Mutations in a minibinder against a Salmonella regulator

The target is a LuxR family transcriptional regulator from Salmonella enterica.

Target sequence: MTDLPQTNQTSRSREIRQGSLIVTVRDTDMLTPLELEMVCYLLQGFSLSQIACLRHRSIKTVSIQKQQACRKLGCASTATLLLALLDNGIVTLRRAGDGNRA

Starting binder sequence: GVHLDVEFESESLISLYVLDEDGESYSFPVYLDEDTTRDEMFRMMFKPIKRLFRKKGLNPYNVEIDGGSEELREEVKREFKRYLQ

Backbone model:
Amino acid sequence: MTDLPQTNQTSRSREIRQGSLIVTVRDTDMLTPLELEMVCYLLQGFSLSQIACLRHRSIKTVSIQKQQACRKLGCASTATLLLALLDNGIVTLRRAGDGNRA
Amino acid sequence: GVHLDVEFESESLISLYVLDEDGESYSFPVYLDEDTTRDEMFRMMFKPIKRLFRKKGLNPYNVEIDGGSEELREEVKREFKRYLQ
């Protein structure tokens, strides 16, 4: 399913759709560009092996990058990643149809 | 050994990632400007890495390098050895 109109076309943010939720990810000084890209893959549910394949890096390298992103966000695991992103203001959520047509 | 990942984020930023033998990871940003020579770049990269290795008792001569081309990885390895002397 192509959703180019719904995804990252702005210089300031990216959108990810998950069911009825629209997840907006903003640029931040807390993470490097590679770390923010890592976070976006993780929010979309990619495994570390899938990310390693996409980036042409070892799984060890991707694991290190994930560990560092999580540490900078103050989260212990991928399971709490979304909560940390919300708390830091990097991510906002809205429900499709909650006053938003775009 | 110790794993070192060198990532060129942009023309002005290198991100270094280190994984020690105990599974603990570290990151170090290196900010470059237009005037930074290649020799200066390597010194800026290796100073925090050497400090970490000393603090944690890590063996700087047992390092795997990832990131970039094979040519770059060999250059980084060569320059790190020179820096340790």
């Amino acid at each position: 399913m192509t959703d180019l109109p719904q995804t990252n076309q702005t210089s300031r943010s990216r959108e990810i759709r998950q069911g009825s939720l629209i997840v907006t990810v903003r640029d931040t000084d807390m993470l490097t560009p590679l770390e923010l890209e890592m976070v976006c893959y993780l929010l979309q549910g990619f495994s570390l092996s899938q990310i390693a394949c996409l980036r042409h890096r070892s799984i060890k390298t991707v694991s290190i990058q994930k560990q560092q992103a999580c540490r900078k966000l103050g989260c212990a695991s991928t399971a709490t990643l979304l909560l940390a992103l919300l708390d830091n203001g990097i991510v906002t959520l809205r429900r499709a149809g909650d006053g938003n047509r775009a | 050994g110790v794993h070192l990942d060198v990532e060129f984020e942009s023309e002005s930023l290198i991100s270094l990632y280190v994984l020690d033998e105990d599974g603990e990871s570290y990151s170090f940003p290196v900010y470059l400007d237009e005037d930074t020579t290649r020799d200066e770049m390597f010194r800026m990269m290796f100073k925090p890495i050497k400090r970490l290795f000393r603090k944690k008792g890590l063996n700087p001569y047992n390092v795997e390098i990832d990131g970039g081309s094979e040519e770059l990885r060999e250059e980084v390895k060569r320059e790190f050895k020179r820096y340790l002397q």

The structures and binding effects described here, however plausible, are computed predictions and have not been measured.

The first trial introduces L19Q/S25T. On the binder's second strand, Leu19 rests against the target's Lys60 and Ile64; on the third, Ser25 hydrogen-bonds to the target's Gln67 and Gln68, and through its backbone to Gln68 and Arg71. Carrying L19Q/S25T, the binder is predicted to attach more firmly, and this variant becomes the current lead. Gln19 keeps only the Ile64 contact, and the binder's Tyr17 loses touch with Ile64. Thr25 gives up the Gln67 bond, retains the others and settles against Ile64 and Gln68. Its added methyl group may suit this partly nonpolar surface, though neither mutation is tested alone.

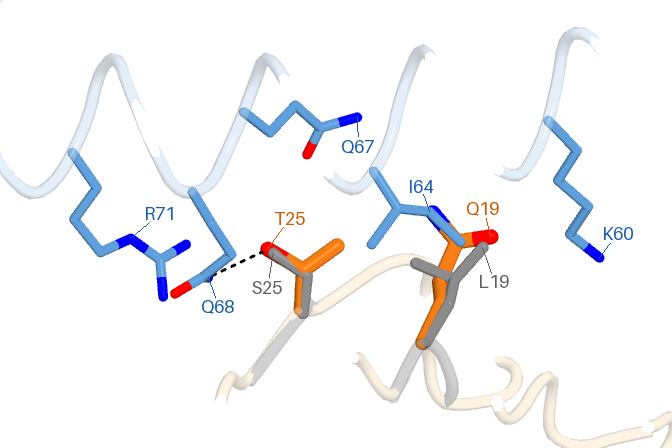
L19Q/S25T near the target's Lys60, Ile64, Gln68 and Arg71, with the old binder overlaid on the new pose, old side chains gray, new ones orange and target residues blue. Each close-up shows one of several predicted models, with close polar atoms joined by dashes; only those that persist from model to model count as bonds in the text.

Next comes D5N, on the first strand, where Asp5 touches the target's Thr61 and hydrogen-bonds to Gln65. In the prediction, the mutation seems not to matter for binding, and it is not kept. Asn5 makes the same contacts, while the binder's Thr25 gains one with the target's Gln67. The negative charge appears dispensable here.

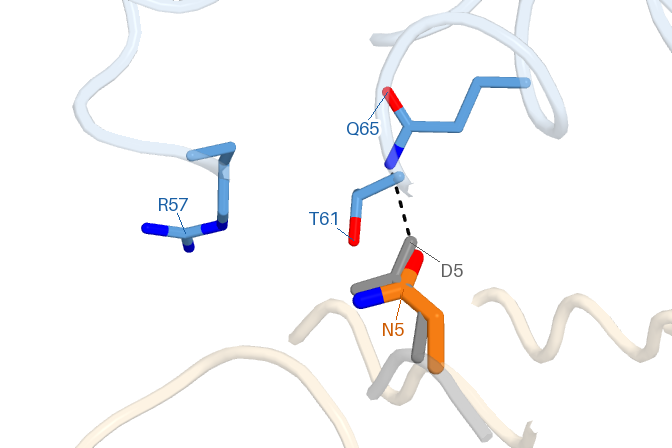
D5N beside the target's Arg57, Thr61 and Gln65.

F80Y alters the binder's second helix, where Phe80 has no lasting contact with the target. Introducing it leaves the predicted affinity about unchanged, so the current lead stands. Tyr80 also lies outside the interface, and although the binder's Tyr17 regains the target's Ile64, no benefit is apparent.

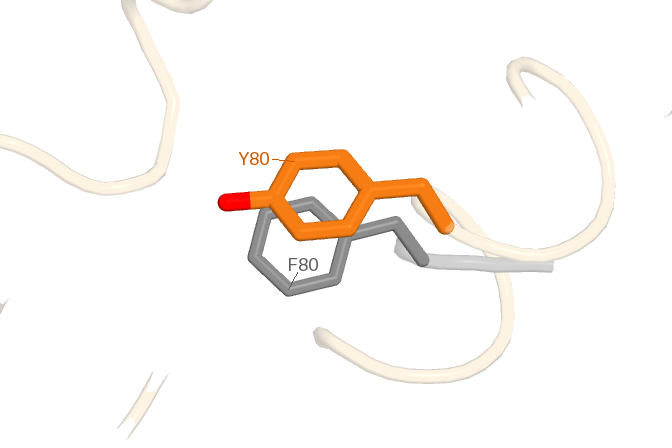
F80Y, with no target residue close enough to draw.

E11L/Y17N pairs a loop residue, Glu11, which makes no steady target contact, with Tyr17, which hydrogen-bonds to the target's Glu35 and lies against Glu35, Gln65 and Gln68. Of the two designs, the current lead is predicted to be the better binder by far. The variant cannot be placed reliably on the target. The likelier cause is Asn17, too short to span the surface the ring covers, although Leu11 may contribute.

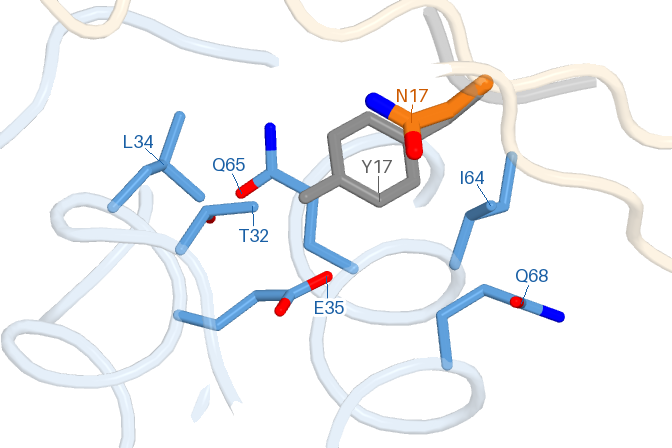
Y17N overlaid on the earlier pose, near the target's Glu35, Gln65 and Gln68.

E9I changes the first strand's Glu9, which hydrogen-bonds to the target's Thr32 and the backbone of Leu34, and also touches Leu34. With it, the binder is expected to attach far less firmly, and no dependable pose emerges. These target residues lie at the start of a helix, where exposed backbone amides welcome a carboxylate. Isoleucine cannot accept such hydrogen bonds, which probably explains the loss.

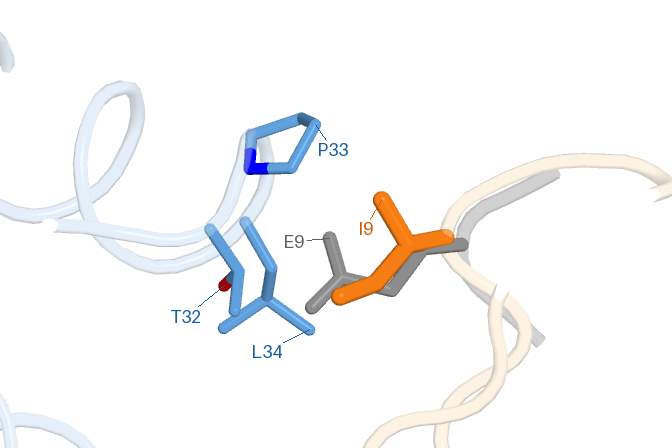
E9I overlaid on the earlier pose, near the target's Thr32, Pro33 and Leu34.

Y17K alone replaces the tyrosine that meets the target's Glu35, Gln65 and Gln68. It seems to hurt predicted binding severely, leaving the binder's placement uncertain. Lysine could in principle pair with Glu35, but a flexible charged chain is apparently no substitute for a broad ring with a hydroxyl at its tip.

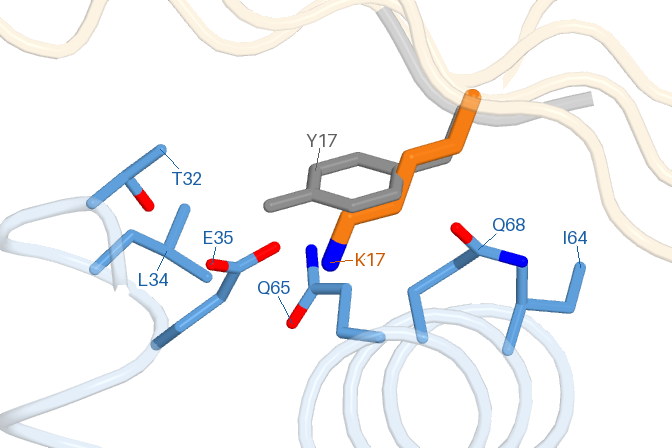
Y17K overlaid on the earlier pose, near the target's Glu35, Gln65 and Gln68.

D5N/G67A revisits Asp5, the partner of the target's Thr61 and Gln65, and changes Gly67, a binder loop residue that grazes the target's Arg57. Introducing the pair increases the predicted affinity, and the variant becomes the current lead. Asn5 and Ala67 keep their predecessors' contacts, while the binder's Asp66 loses a hydrogen bond to the target's Ser58, so the contacts do not explain the gain. Since D5N alone is neutral, it presumably comes from Ala67, perhaps by stiffening the loop, or from the combination.

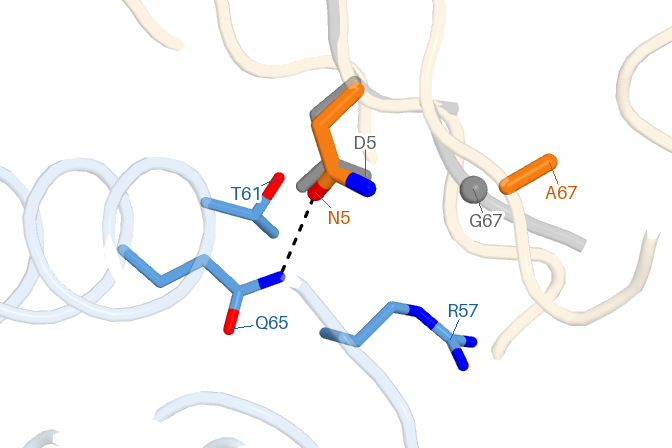
D5N/G67A with the target's Arg57, Thr61 and Gln65.

D35E/L84M concerns Asp35 in a binder loop and Leu84 in its second helix, neither in steady contact with the target. Between the variant and the current lead, the prediction favors neither, and the mutations are dropped. Both conservative replacements remain clear of the interface. The binder's Asp66 gains a hydrogen bond to the backbone of the target's Ser58, without evident effect.

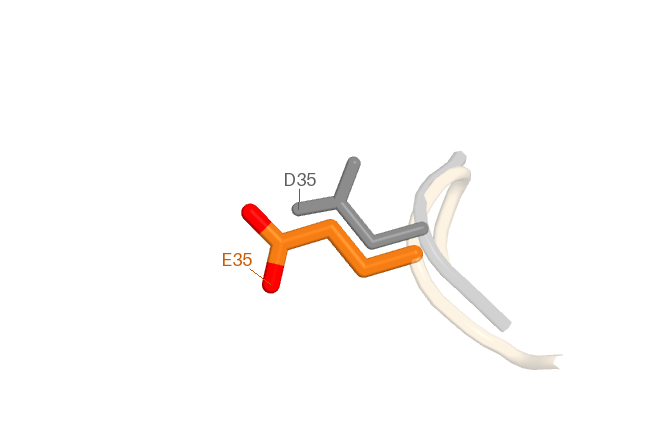
D35E, with no target residue within drawing range.

In E7V/T25S, the first strand loses Glu7, which forms a salt bridge with the target's Arg57, hydrogen-bonds to Gln65 and touches Leu34. Thr25, lying along the target's Ile64, Gln67 and Gln68 and bonded to Gln68 and Arg71, reverts to serine. Carrying both, the binder is predicted to attach much less firmly, and its pose is unresolved. Because the starting design accommodates Ser25, suspicion falls mainly on Val7, which can form neither of the glutamate's polar interactions.

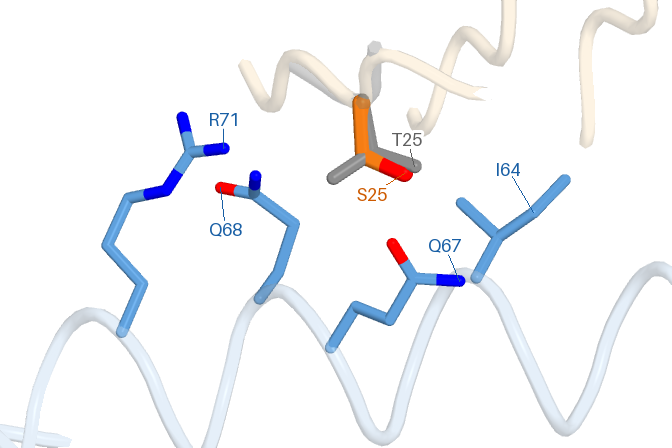
T25S overlaid on the earlier pose, near the target's Ile64, Gln67, Gln68 and Arg71.

E24W/D66Q replaces Glu24, which makes a salt bridge from the third strand to the target's Arg71, and Asp66, which hydrogen-bonds from the fourth to the target's Thr61. The pair seems very harmful to computed binding, and no trustworthy complex results. Tryptophan cannot balance the arginine's charge, and glutamine may be too long to keep the threonine bond; either could be responsible.

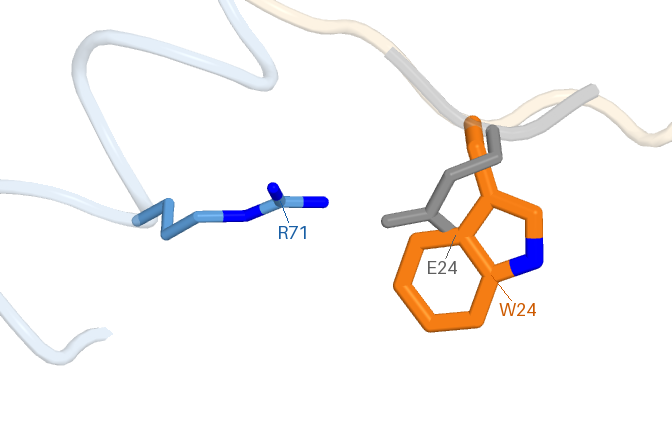
E24W overlaid on the earlier pose, beside the target's Arg71.

E7L/E24L puts leucine in place of the glutamates paired with the target's Arg57 and Arg71; Glu7 also meets Leu34 and Gln65. Introducing it sharply decreases the predicted affinity, with no reliable docking. Both arginines lose their acidic partners, a likely cost that nonpolar bulk does not repay, though the share of each mutation is unknown.

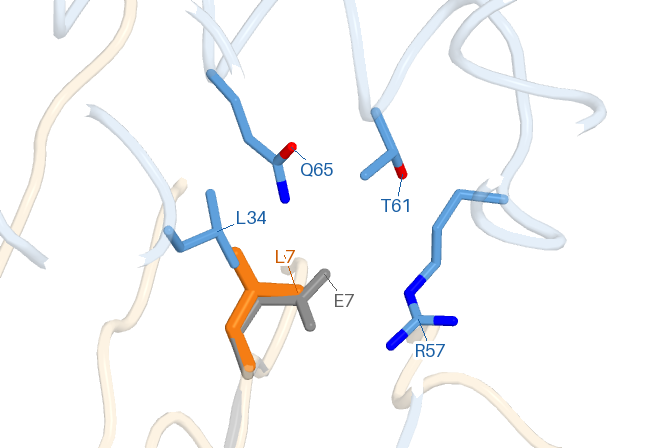
E7L overlaid on the earlier pose, near the target's Leu34, Arg57 and Gln65.

H3F acts on the first strand, where His3 lies against the target's Lys60 and Ile64 and hydrogen-bonds to Thr61. Of the two designs, the variant is predicted to bind better, and it becomes the current lead. Phe3 gives up the hydrogen bond but rests against Lys60, Thr61 and Ile64 together. The isoleucine, the threonine's methyl group and the lysine's hydrocarbon stem form a nonpolar patch that probably suits a phenyl ring better than a polar imidazole.

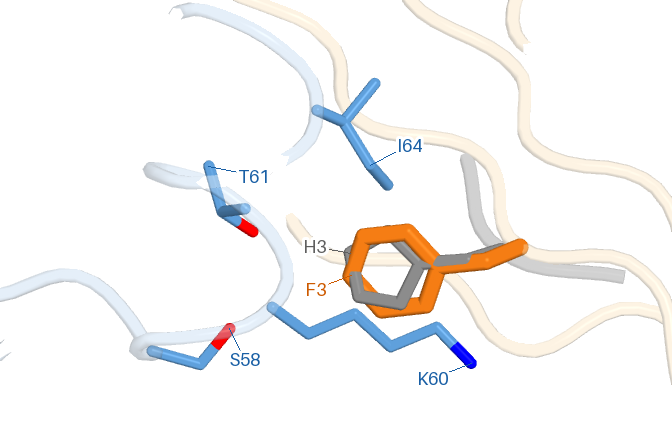
H3F against the target's Lys60, Thr61 and Ile64.

E9W/Y17Q exchanges Glu9, bonded to the target's Thr32 and Leu34, and Tyr17, the partner of its Glu35, Gln65 and Gln68. With these mutations the binder is expected to attach far less firmly, and its position is undetermined. Losing the carboxylate or the ring already proves costly in single mutants, so both changes probably contribute.

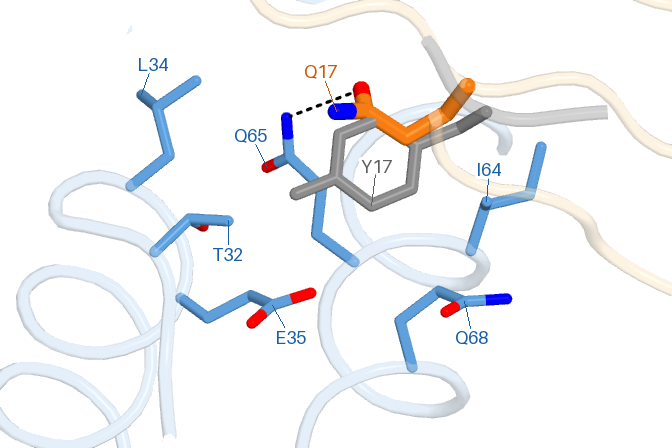
Y17Q near the target's Glu35, Gln65 and Gln68.

F3L/Q19M alters Phe3, on the target's Lys60, Thr61 and Ile64, and Gln19, which touches Ile64. The combination seems to hurt predicted binding and is set aside. Leu3 keeps Lys60 and Ile64 but no longer reaches Thr61, while Met19 adds a contact with Lys60. Leucine may cover the patch less fully than the ring, although methionine could also be at fault.

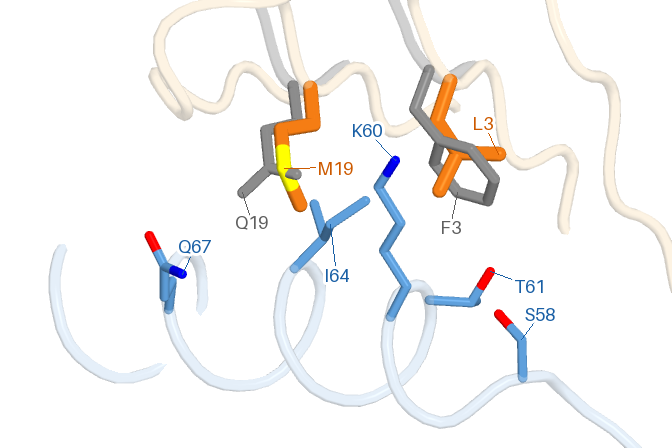
F3L/Q19M near the target's Lys60, Thr61 and Ile64.

E9Y places tyrosine where Glu9 hydrogen-bonds to the target's Thr32 and Leu34 backbone. Introducing it greatly decreases the predicted affinity. Tyr9 lies against Pro33 and Leu34 but makes neither bond. Elsewhere, the binder's Glu7 gains a salt bridge to the target's Arg55, and its Thr25 loses some contact with Gln68. Covering the start of this helix apparently cannot replace hydrogen bonding to it.

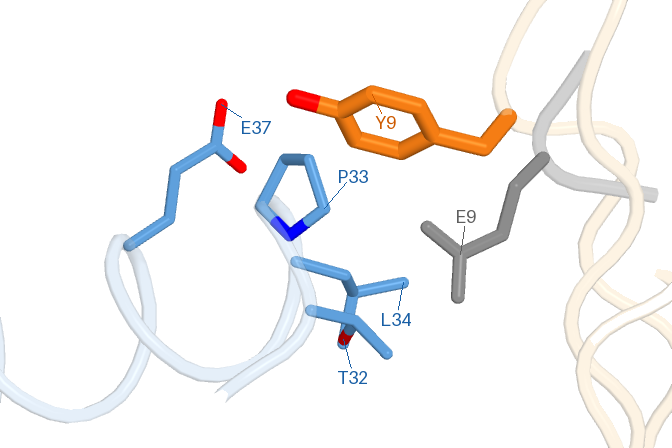
E9Y near the target's Thr32, Pro33 and Leu34.

E9L/G68Y changes the same glutamate, with its bonds to the target's Thr32 and Leu34, along with Gly68, a binder loop residue that brushes the target's His56 and Arg57. Of the two designs, the current lead is by far the stronger predicted binder. Leu9 touches Thr32 and Leu34 without hydrogen bonding, and Tyr68 only skims Arg57. The missing carboxylate fits the other position 9 results, though replacing a loop glycine may add strain.

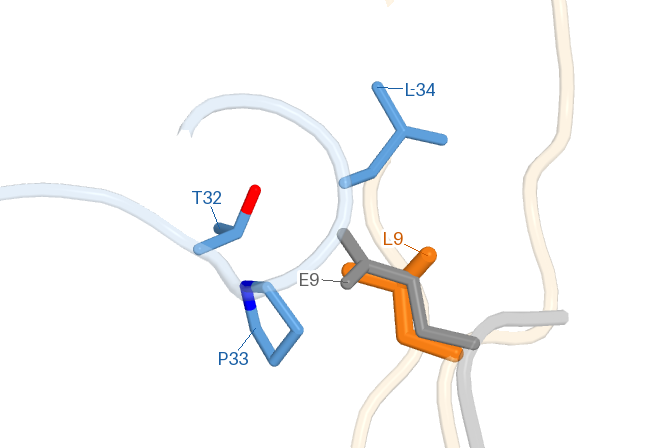
E9L near the target's Thr32, Pro33 and Leu34.

N5Y/E24R replaces Asn5, which touches the target's Thr61 and bonds to Gln65, and Glu24, the partner of its Arg71. Carrying both, the binder is predicted to attach much less firmly. Tyr5 lies against Arg57 and Thr61, bonding to Arg57 instead of Gln65, while Arg24 finds no stable contact. The binder's Phe3 and Asp66 both lose Thr61; its Glu9 settles against Thr32, and its Glu64 pairs with the target's Lys60. Crowding around Thr61 and repulsion from Arg71 are both plausible causes.

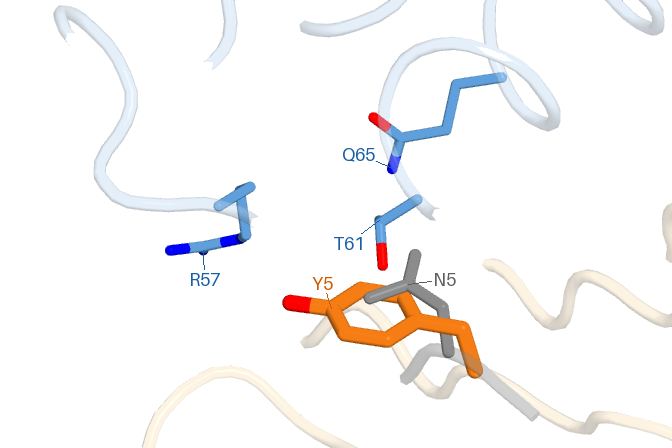
N5Y near the target's Arg57, Thr61 and Gln65.

E7L/Q19R changes Glu7, engaged with the target's Leu34, Arg57 and Gln65, and Gln19, beside its Ile64. The pair seems strongly detrimental to computed binding, and no convincing pose is found. The Arg57 salt bridge is again impossible, and Arg19 would bring positive charge near the target's Lys60. The two effects cannot be separated.

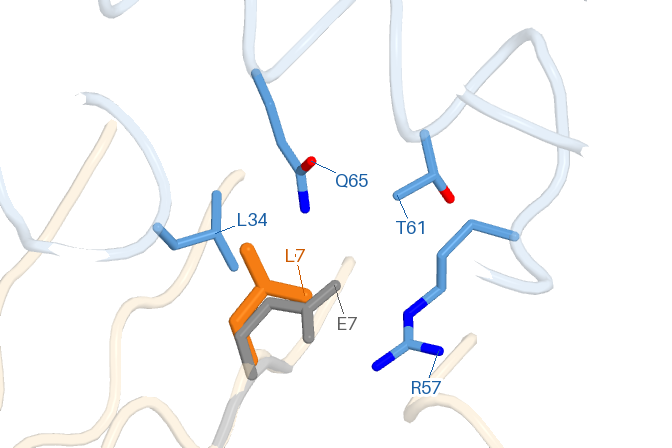
E7L overlaid on the earlier pose, with the target's Leu34, Arg57 and Gln65.

E9K/T25I replaces Glu9, bonded to the target's Thr32 and Leu34, and Thr25, which touches its Ile64 and hydrogen-bonds to Gln68 and Arg71. Introducing the pair steeply lowers the predicted affinity and leaves the complex ill defined. Lysine offers positive charge where an acceptor seems needed, which may be explanation enough, but isoleucine also lacks the hydroxyl for Gln68.

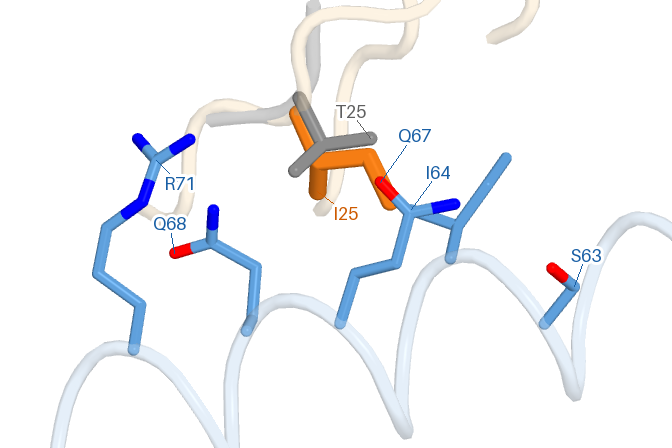
T25I overlaid on the earlier pose, near the target's Ile64, Gln68 and Arg71.

The best design overall carries H3F/D5N/L19Q/S25T/G67A. It is predicted to bind far better than the starting design, with a confidently modelled interface.

Final binder sequence: GVFLNVEFESESLISLYVQDEDGETYSFPVYLDEDTTRDEMFRMMFKPIKRLFRKKGLNPYNVEIDAGSEELREEVKREFKRYLQ

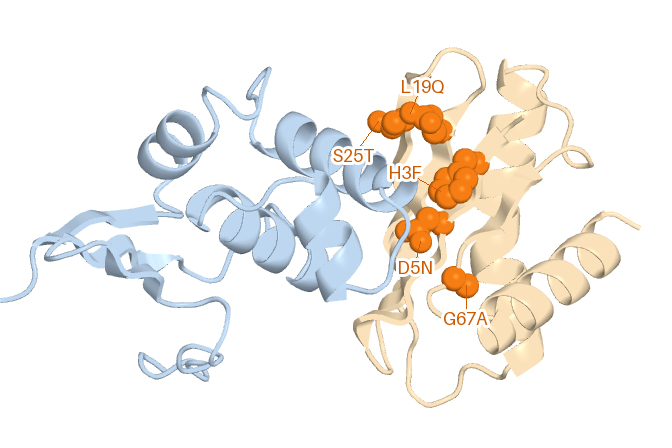
The final complex, with the target pale blue, the binder pale orange and side chains that differ from the start as orange spheres.

For this target, the predictions favor a sheet that combines polar anchors with a nonpolar patch. The clearest preferences, each supported by a single mutant, are Glu9 for the target's Thr32 and Leu34 backbone, Tyr17 across its Glu35, Gln65 and Gln68, and Phe3 over its Lys60, Thr61 and Ile64. The binder's Glu7 and Glu24, facing the target's Arg57 and Arg71, also appear worth keeping, as does its Asp66 at Thr61, though these are only ever changed in pairs.

Binder position 5 accepts a small polar side chain, asparagine or aspartate, for the target's Gln65. Gln19 and Thr25 are favored together around the target's Ile64 and Gln68, supported by the binder's Ser27 at Gln68, and alanine suits binder position 67 alongside Asn5. The predictions argue against trading interface carboxylates for nonpolar or basic side chains and against giving up the rings at positions 3 and 17, while conservative changes away from the interface offer little.